# Mutations in a minibinder designed against a Hyphomonas DUF2147 protein

The target is a DUF2147 domain-containing protein from Hyphomonas. Its binding site centres on a hairpin with a hydrophobic tip, flanked by lysines.

Target sequence: MKPVIFAFVSLALAAGYAAADPLDVYGTFATEEENSHIQIADCGDGTPCGTIVWIDPASVSDGKTPETATDADGKKILGLTMLEGFKKTAKGWTDGTIYNPKEGKTYSSKMKLLDSGILEVKGCIGFLCKTQNWKPVV

Starting minibinder: PYNVEDQFEMVESGDYDDDEENFTEENIIRFIKNMSDYVAKYGDPKKAKLFGKFLKFVAKKLAKR

Here is the predicted structure of the unmutated complex.
């Protein structure tokens, strides 16, 4: 008597991990210090712009609110465009600018989406760069 | 765009690395010239020290490449 073996072959579909597209920087991200959220959207010309859409109330100076917080030049921070002017490359967005409202200073910038979904943002003076990692806000 | 005072401020911060794509002979020479000319013109001891710190950083990066 030969046993009948029911082999349930579970077809494990190898779901290929979709590598993150480094150009797909669109969405909302928390800055590395987590004191603001930046919404990255099309500027209207096919390039990304970043706008400050949330400020942690705990990070605001005495006598100010997120709605009244101002930069070093007295301009309103909420709604301010601080990432702009990028050019597309195969590896990410380059030759843009990042404005730091606390310092009132603008740096050259690069950004790309990492495979983890973290946005890598660089602020540069020539070849000297500071790198920040911005986490997506869901 | 950047200026020489921004270069000194970045060096003073200590919170930087090289941009691999822009770590070129031309850009290194431009940084050295800007900082050296400033120190020579104004004789600022603090800026001279920061220039020395910058040169050590560049030398270290070139030695690894």
């Amino acid at each position: 008597m030969k046993p009948v073996i029911f082999a349930f072959v579970s077809l494990a579909l190898a779901a290929g991990y979709a590598a993150a597209d480094p150009l797909d920087v669109y969405g909302t991200f928390a800055t590395e210090e987590e004191n603001s959220h930046i919404q990255i959207a099309d500027c209207g010309d096919g390039t990304p712009c970043g706008t400050i859409v949330w400020i942690d109330p705990a990070s605001v100076s005495d006598g100010k609110t997120p709605e009244t917080a101002t930069d070093a030049d007295g301009k309103k921070i909420l709604g301010l465009t601080m990432l702009e002017g990028f050019k597309k490359t195969a590896k990410g967005w380059t030759d843009g600018t990042i404005y730091n409202p606390k310092e009132g200073k603008t740096y050259s910038s690069k950004m790309k989406l990492l495979d983890s979904g973290i946005l890598e943002v660089k602020g540069c003076i020539g070849f000297l760069c500071k790198t920040q990692n911005w986490k997506p806000v869901v | 765009p950047y200026n020489v005072e921004d270069q000194f401020e970045m060096v003073e911060s200590g919170d930087y690395d090289d941009d691999e794509e822009n770590f070129t002979e031309e850009n290194i020479i431009r940084f050295i010239k800007n900082m050296s000319d400033y120190v020579a013109k104004y004789g600022d001891p603090k800026k001279a020290k920061l220039f020395g710190k910058f040169l050590k950083f560049v030398a270290k990066k070139l030695a690894k490449r």

Target strand residues I125 and L128 lie on either side of the G126–F127 turn, with K105, K110 and K130 nearby. The 65-residue binder meets them with three helices and an acidic loop. Residues numbered up to 65 below are the binder's, and all higher numbers are the target's.

All structures are predictions, and every binding outcome is computed from them rather than measured. Each mutant is made from, and compared with, the best design so far, called the template.

## N27F

N27, in helix 2, only grazes target F127. With phenylalanine here, the modelled interaction gets weaker. The new ring rests against G126 and F127, but binder D6 loses contact with I125, so added bulk at the turn may disturb packing elsewhere.

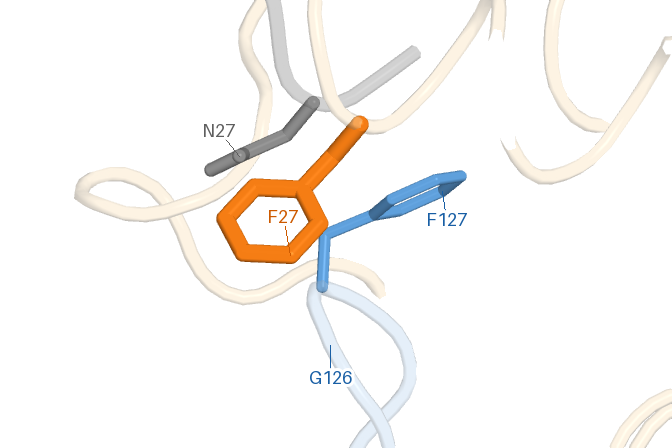
N27F beside target G126 and F127, with the old side chain gray, the new one orange and target residues blue. These views use one predicted model apiece and draw its polar contacts as dashes; a bond that most other predictions lack is treated as absent in the text.

## D6I

D6, in helix 1, forms a salt bridge with target K105 and lies against I125. The mutation is predicted to diminish binding sharply. Isoleucine still touches I125 but cannot pair with the lysine, suggesting that charge matters more here than hydrophobic surface.

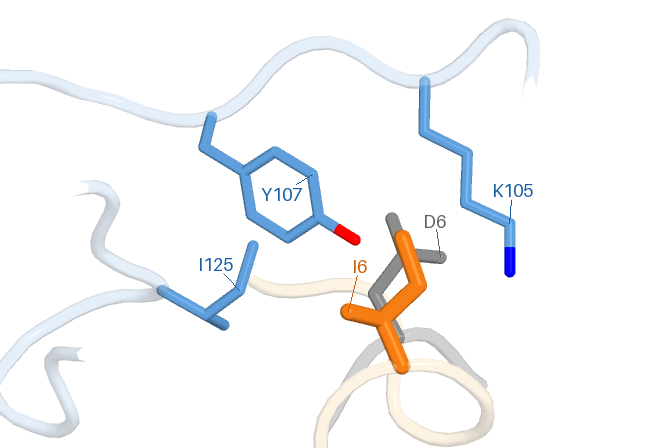
D6I with target K105, Y107 and I125.

## D19E

Loop residue D19 pairs with target K110, touches F127 and C129, and makes a backbone hydrogen bond with F127. Lengthening it to glutamate is expected to hurt considerably. These contacts all survive, but the salt bridge from binder E9 to K105 disappears. The extra methylene may alter how the binder sits, though the local contacts do not explain so large a loss.

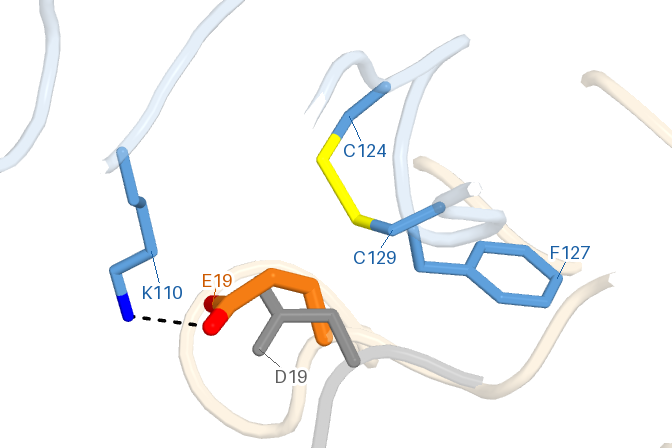
D19E with target K110, C124, F127 and C129.

## Y2W+N22D

Y2, near the N-terminus, contacts target I125 and G126, while loop residue N22 touches F127. Predicted binding is essentially unchanged. Both replacements keep those contacts, D22 adds a salt bridge to K110, and D19 gains one to K122. Extra charge pairs do not necessarily bring a net benefit.

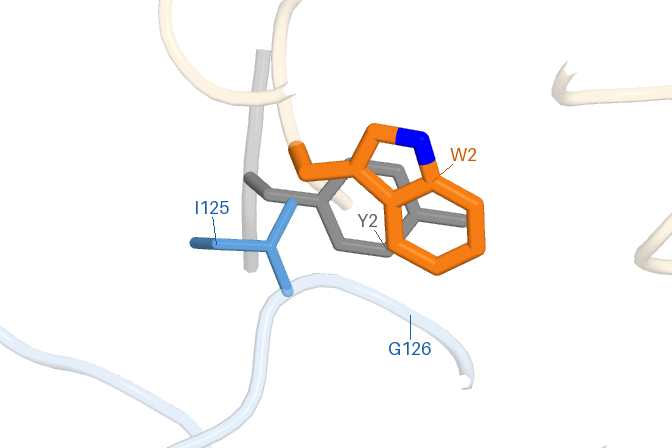
Y2W with target I125 and G126.

## V11I+D17L

V11, in helix 1, makes marginal contact with target L128, and loop residue D17 hydrogen-bonds to C129 backbone to backbone. Together the mutations are predicted to impair binding severely. No reliable bound arrangement emerges, so new contacts cannot be assigned. Leucine may disfavor the loop's shape, but its effect cannot be separated from that of V11I.

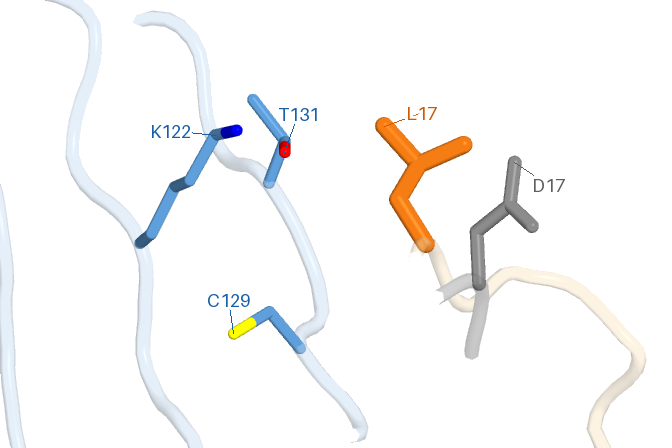
D17L with target K122, C129 and T131.

## D19E+F23Y

D19 links the loop to target K110, F127 and C129, and nearby F23 lies against F127. The modelled interaction gets much weaker. E19 trades the old contacts for a salt bridge to K122, while Y23 stays on F127. Binder D17 gains contacts with K122, C129 and T131, but I28 leaves F127 and F57 leaves L128. D19E is already costly alone, so the added hydroxyl need not be responsible.

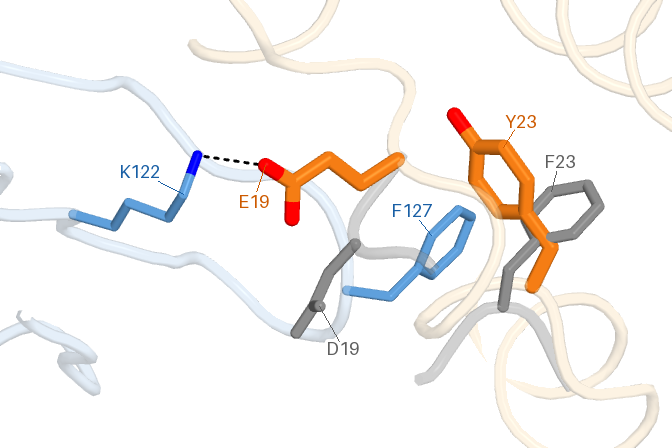
D19E+F23Y with target K122 and F127, the old binder laid onto the new pose.

## D19M+N22S

Both D19 and N22 touch target F127, and D19 also pairs with K110. This combination is expected to hurt greatly. M19 keeps the backbone bond and lies against K110, C124 and C129, while S22 still touches F127. Binder E20 takes over the K110 salt bridge and V58 reaches F127. These substitutes apparently fall short of a well-placed aspartate, although neither mutation is isolated.

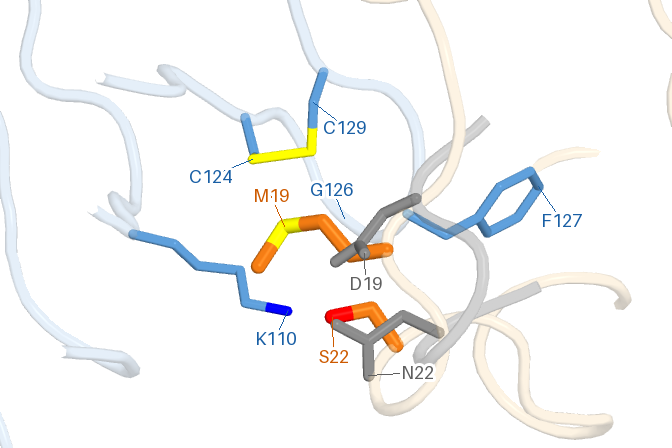
D19M+N22S with target K110, C124, G126, F127 and C129.

## D17S+E21Y

In the loop, D17 bonds to the backbone of target C129, and E21 forms a salt bridge with K110. The pair is predicted to diminish binding strongly. S17 preserves the backbone bond, but Y21 hardly reaches K110. The lost charge pair is a plausible cause, though removing D17's charge may also contribute.

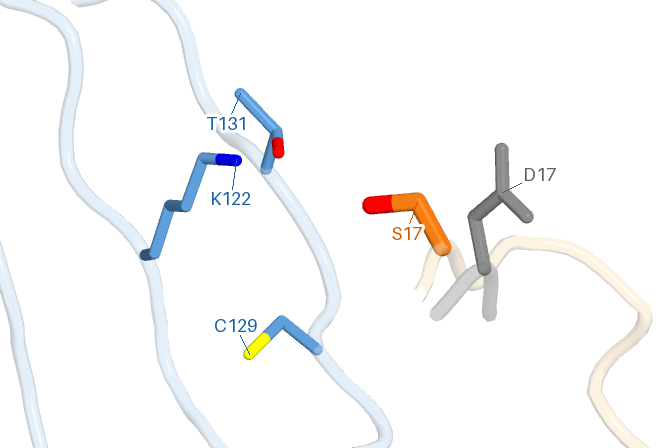
D17S with target K122, C129 and T131.

## E9F+E21P

E9, in helix 1, pairs with target K105, as E21 does with K110. Replacing both makes the modelled interaction far weaker. F9 only brushes E103 and Y107, and P21 scarcely meets K110. The binder shifts, and D19 loses its hold on K110 and F127. Both the missing charges and proline's restricted backbone could play a part.

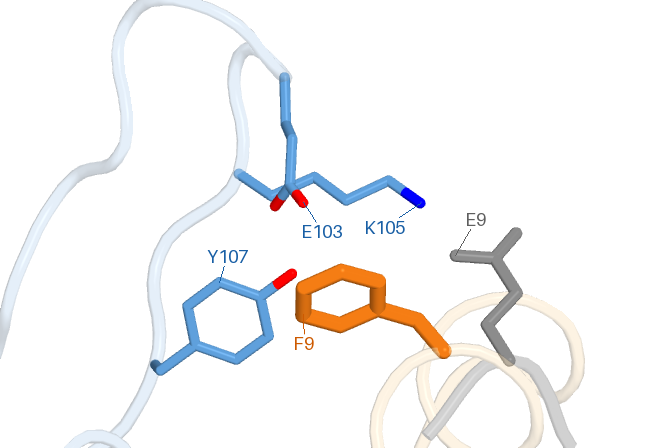
E9F with target E103, K105 and Y107.

## I28V

I28, in helix 2, sits against target F127. Shortening it to valine leaves predicted binding about the same. V28 maintains the contact, suggesting that the extra carbon is dispensable. The template keeps isoleucine.

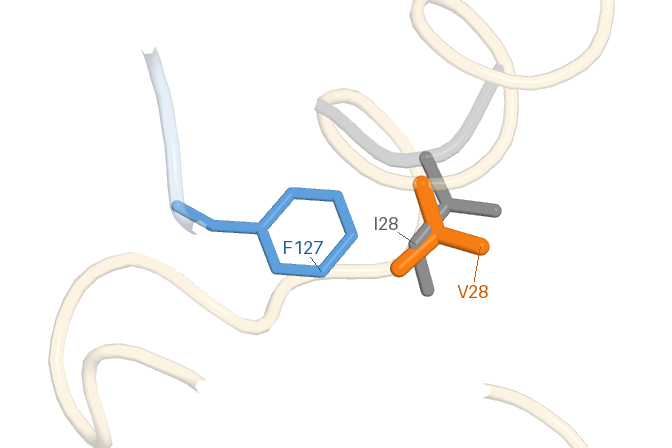
I28V with target F127.

## I28M

The same F127-facing isoleucine now becomes methionine. This mutation is predicted to impair binding. M28 still touches F127, and binder D18 gains F127 while D19 gains K122. However, packing is lost between D6 and I125, D19 and F127, and F31 and G126. Given the valine result, a compact, β-branched side chain probably fits better than a long, flexible one.

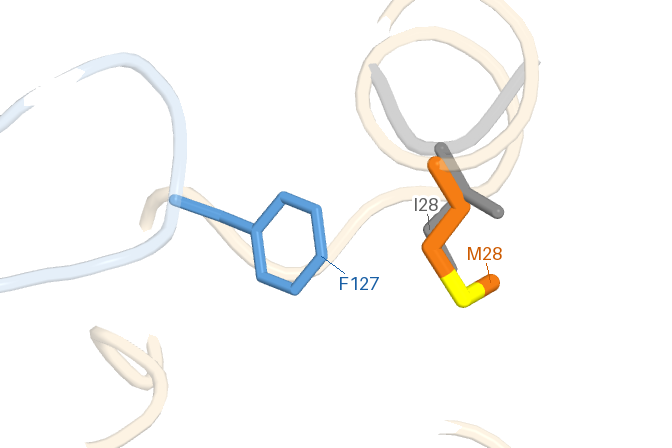
I28M with target F127.

## F31M+A40I

F31, in helix 2, spans target I125 through L128, whereas A40, further along that helix, has no consistent target contact. The mutant is predicted to boost binding and becomes the template.

M31 keeps G126, F127 and L128 but releases I125, which binder Q7 now touches. D19 gains a salt bridge to K122 and N22 a hydrogen bond to K110, while Y2, D6 and D19 lose some packing. I40 remains off the interface. Flexible methionine may accommodate the turn better, or isoleucine may support the binder's fold; the effects are not separated.

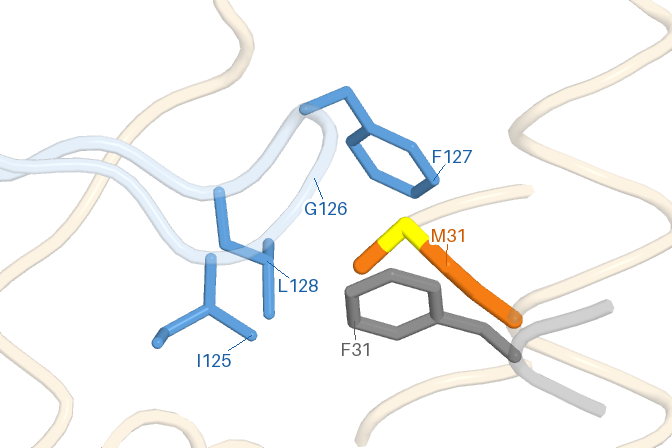
F31M with target I125, G126, F127 and L128.

## S13E

S13, in helix 1, has no persistent contact with the target. Glutamate here is expected to hurt. E13 only skims K130, and the binder adopts a different pose. An acid near a lysine does not guarantee a salt bridge, and the contacts leave the rearrangement unexplained.

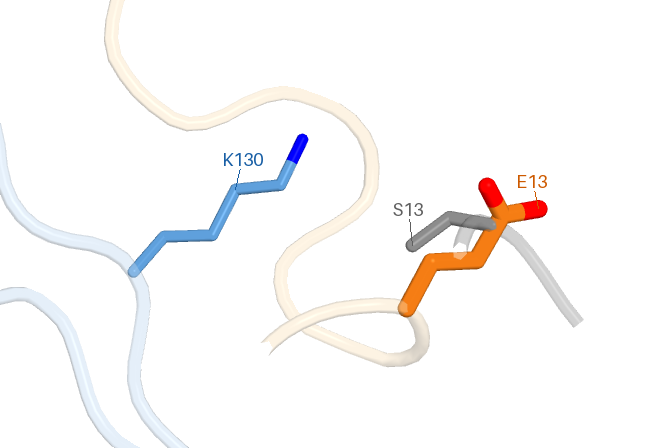
S13E with target K130.

## N22Y

In the current template, N22 hydrogen-bonds to target K110 and the G126 backbone and touches F127. With tyrosine, the modelled interaction gets stronger, and the mutation is carried forward.

Y22 lies against K110, C124 and F127 and hydrogen-bonds to T94 and D95, including the D95 backbone. Binder E21 also bonds to T94, though it comes close to the like-charged D95, and D6 regains I125. Tyrosine probably suits this spot because its ring covers nonpolar surface while its hydroxyl can reach polar groups beyond.

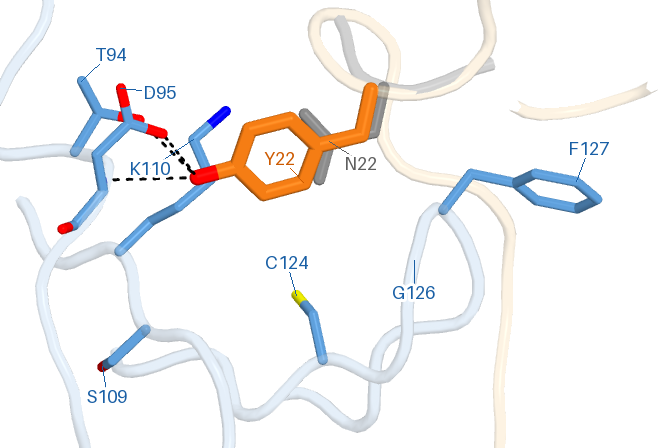
N22Y with target T94, D95, S109, K110, C124, G126 and F127.

## E21R

E21 now pairs with target K110 and bonds to T94, close to the acidic D95. Reversing its charge is predicted to impair binding substantially. R21 forms a salt bridge with D95 but gives up K110 and T94. Helix 1 also changes partners: E9 moves from K105 to K130, and D6 approaches the like-charged E103. Pairing with K110 seems worth more than relieving repulsion from D95.

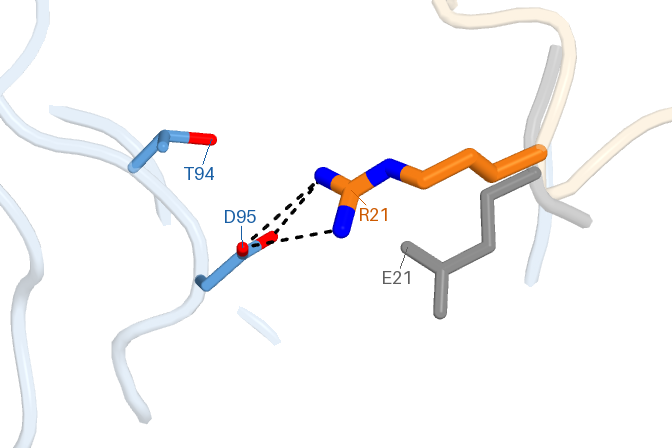
E21R with target T94 and D95, the old binder laid onto the new pose.

## M10K+D17S

M10, in helix 1, covers target I125 and L128, and D17 bonds to the C129 backbone. The modelled interaction gets much weaker, and no dependable pose is found. Lysine would put a positive charge on a hydrophobic patch flanked by target lysines. That is a likely penalty, but D17S is not tested alone and may share the blame.

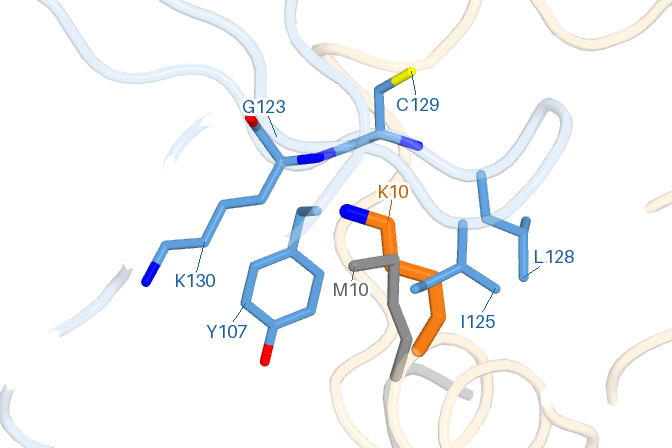
M10K with target Y107, G123, I125, L128, C129 and K130, the mutant laid onto the earlier design's pose.

## D6A+Y16I

D6 pairs with target K105 and touches I125, while loop residue Y16 rests on L128. These mutations are expected to hurt markedly. A6 keeps only I125, and I16 still meets L128. Binder M10 gains C129, but F57 loses L128. The missing salt bridge echoes D6I, although the smaller residue at 16 could matter too.

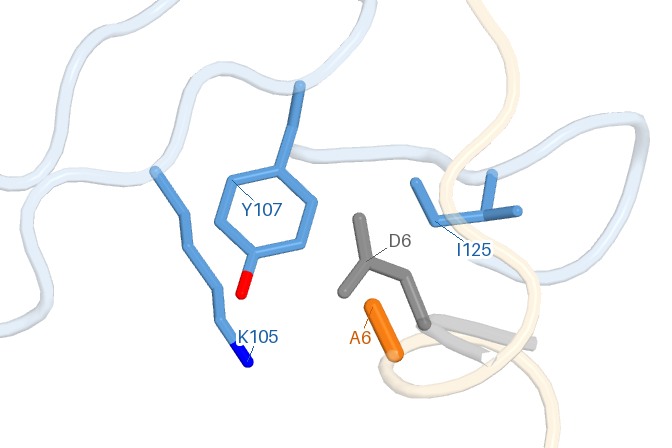
D6A with target K105, Y107 and I125.

## Y16I+Y22E

Y16 contacts target L128, and Y22 reaches from F127 across to T94 and D95. Replacing both tyrosines is predicted to diminish binding greatly. I16 only grazes L128 and C129, while E22 retains just F127. Binder D6 and Q7 leave I125, and D15 leaves K130. Gains at Y2, M10 and S13 apparently cannot offset the lost packing and hydrogen bonds.

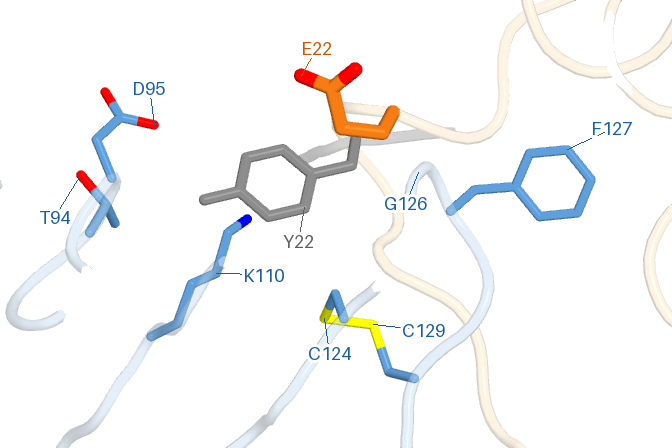
Y22E with target T94, D95, K110, C124, G126, F127 and C129.

## Y16I

Here the tyrosine resting on target L128 is replaced alone. The modelled interaction again gets far weaker. I16 makes only slight contact with L128 and C129, D6 loses I125, and D15 loses K130. The ring probably both covers L128 and helps position the loop. This mutation could account for much of the loss in the two preceding mutants.

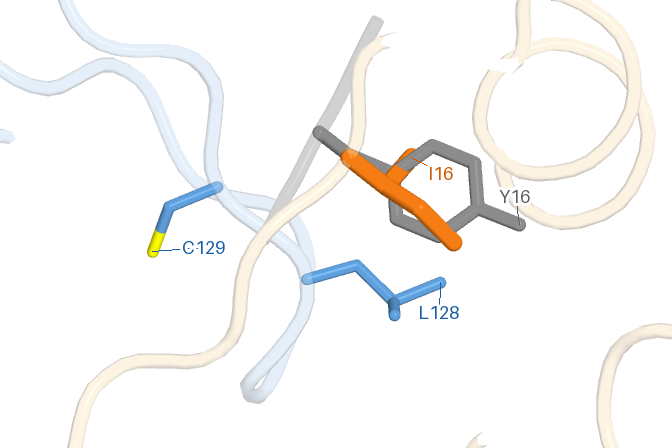
Y16I with target L128 and C129.

## Final design

The best design is the starting binder with N22Y+F31M+A40I. It is predicted to bind far more strongly than the start, with a confidently modelled interface.

Final sequence: PYNVEDQFEMVESGDYDDDEEYFTEENIIRMIKNMSDYVIKYGDPKKAKLFGKFLKFVAKKLAKR

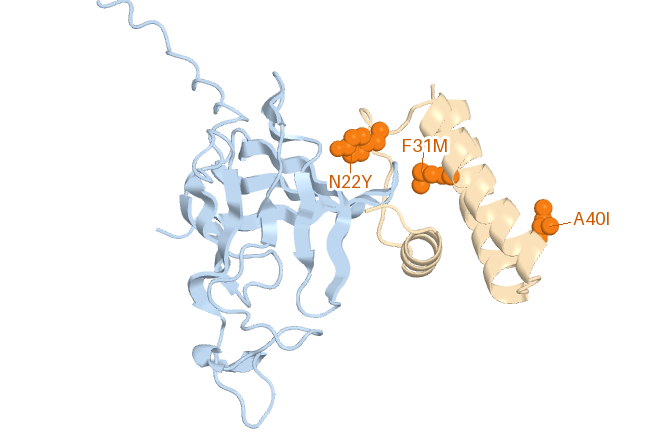
The whole final complex, with the target pale blue, the binder pale orange and side chains that differ from the start as orange spheres.

## What the target wants from a binder

The predictions favor a hydrophobic cradle around target I125, F127 and L128. Binder M10, Y16, F23, I28, M31, F54, F57 and V58 supply it, though not all are tested individually. Position 16 prefers tyrosine to isoleucine, and position 28 suits a compact, branched residue. Methionine at 31 is favored in combination with I40. Tyrosine at 22 extends the interface to target T94 and D95.

Around this core, the models favor acids aimed at the target's lysines: D6 and E9 at K105, D19 at K110 and K122, and E21 at K110. Position 19 prefers the short aspartate, and the loop's backbone bonds from D17 to C129 and D19 to F127 appear worth preserving.

The predictions argue against neutralizing or reversing these acids, adding phenylalanine at 27 or glutamate at 13, lengthening residue 28 and, less certainly, placing a charge at 10. New contacts often fail to improve predicted binding when established ones are lost elsewhere.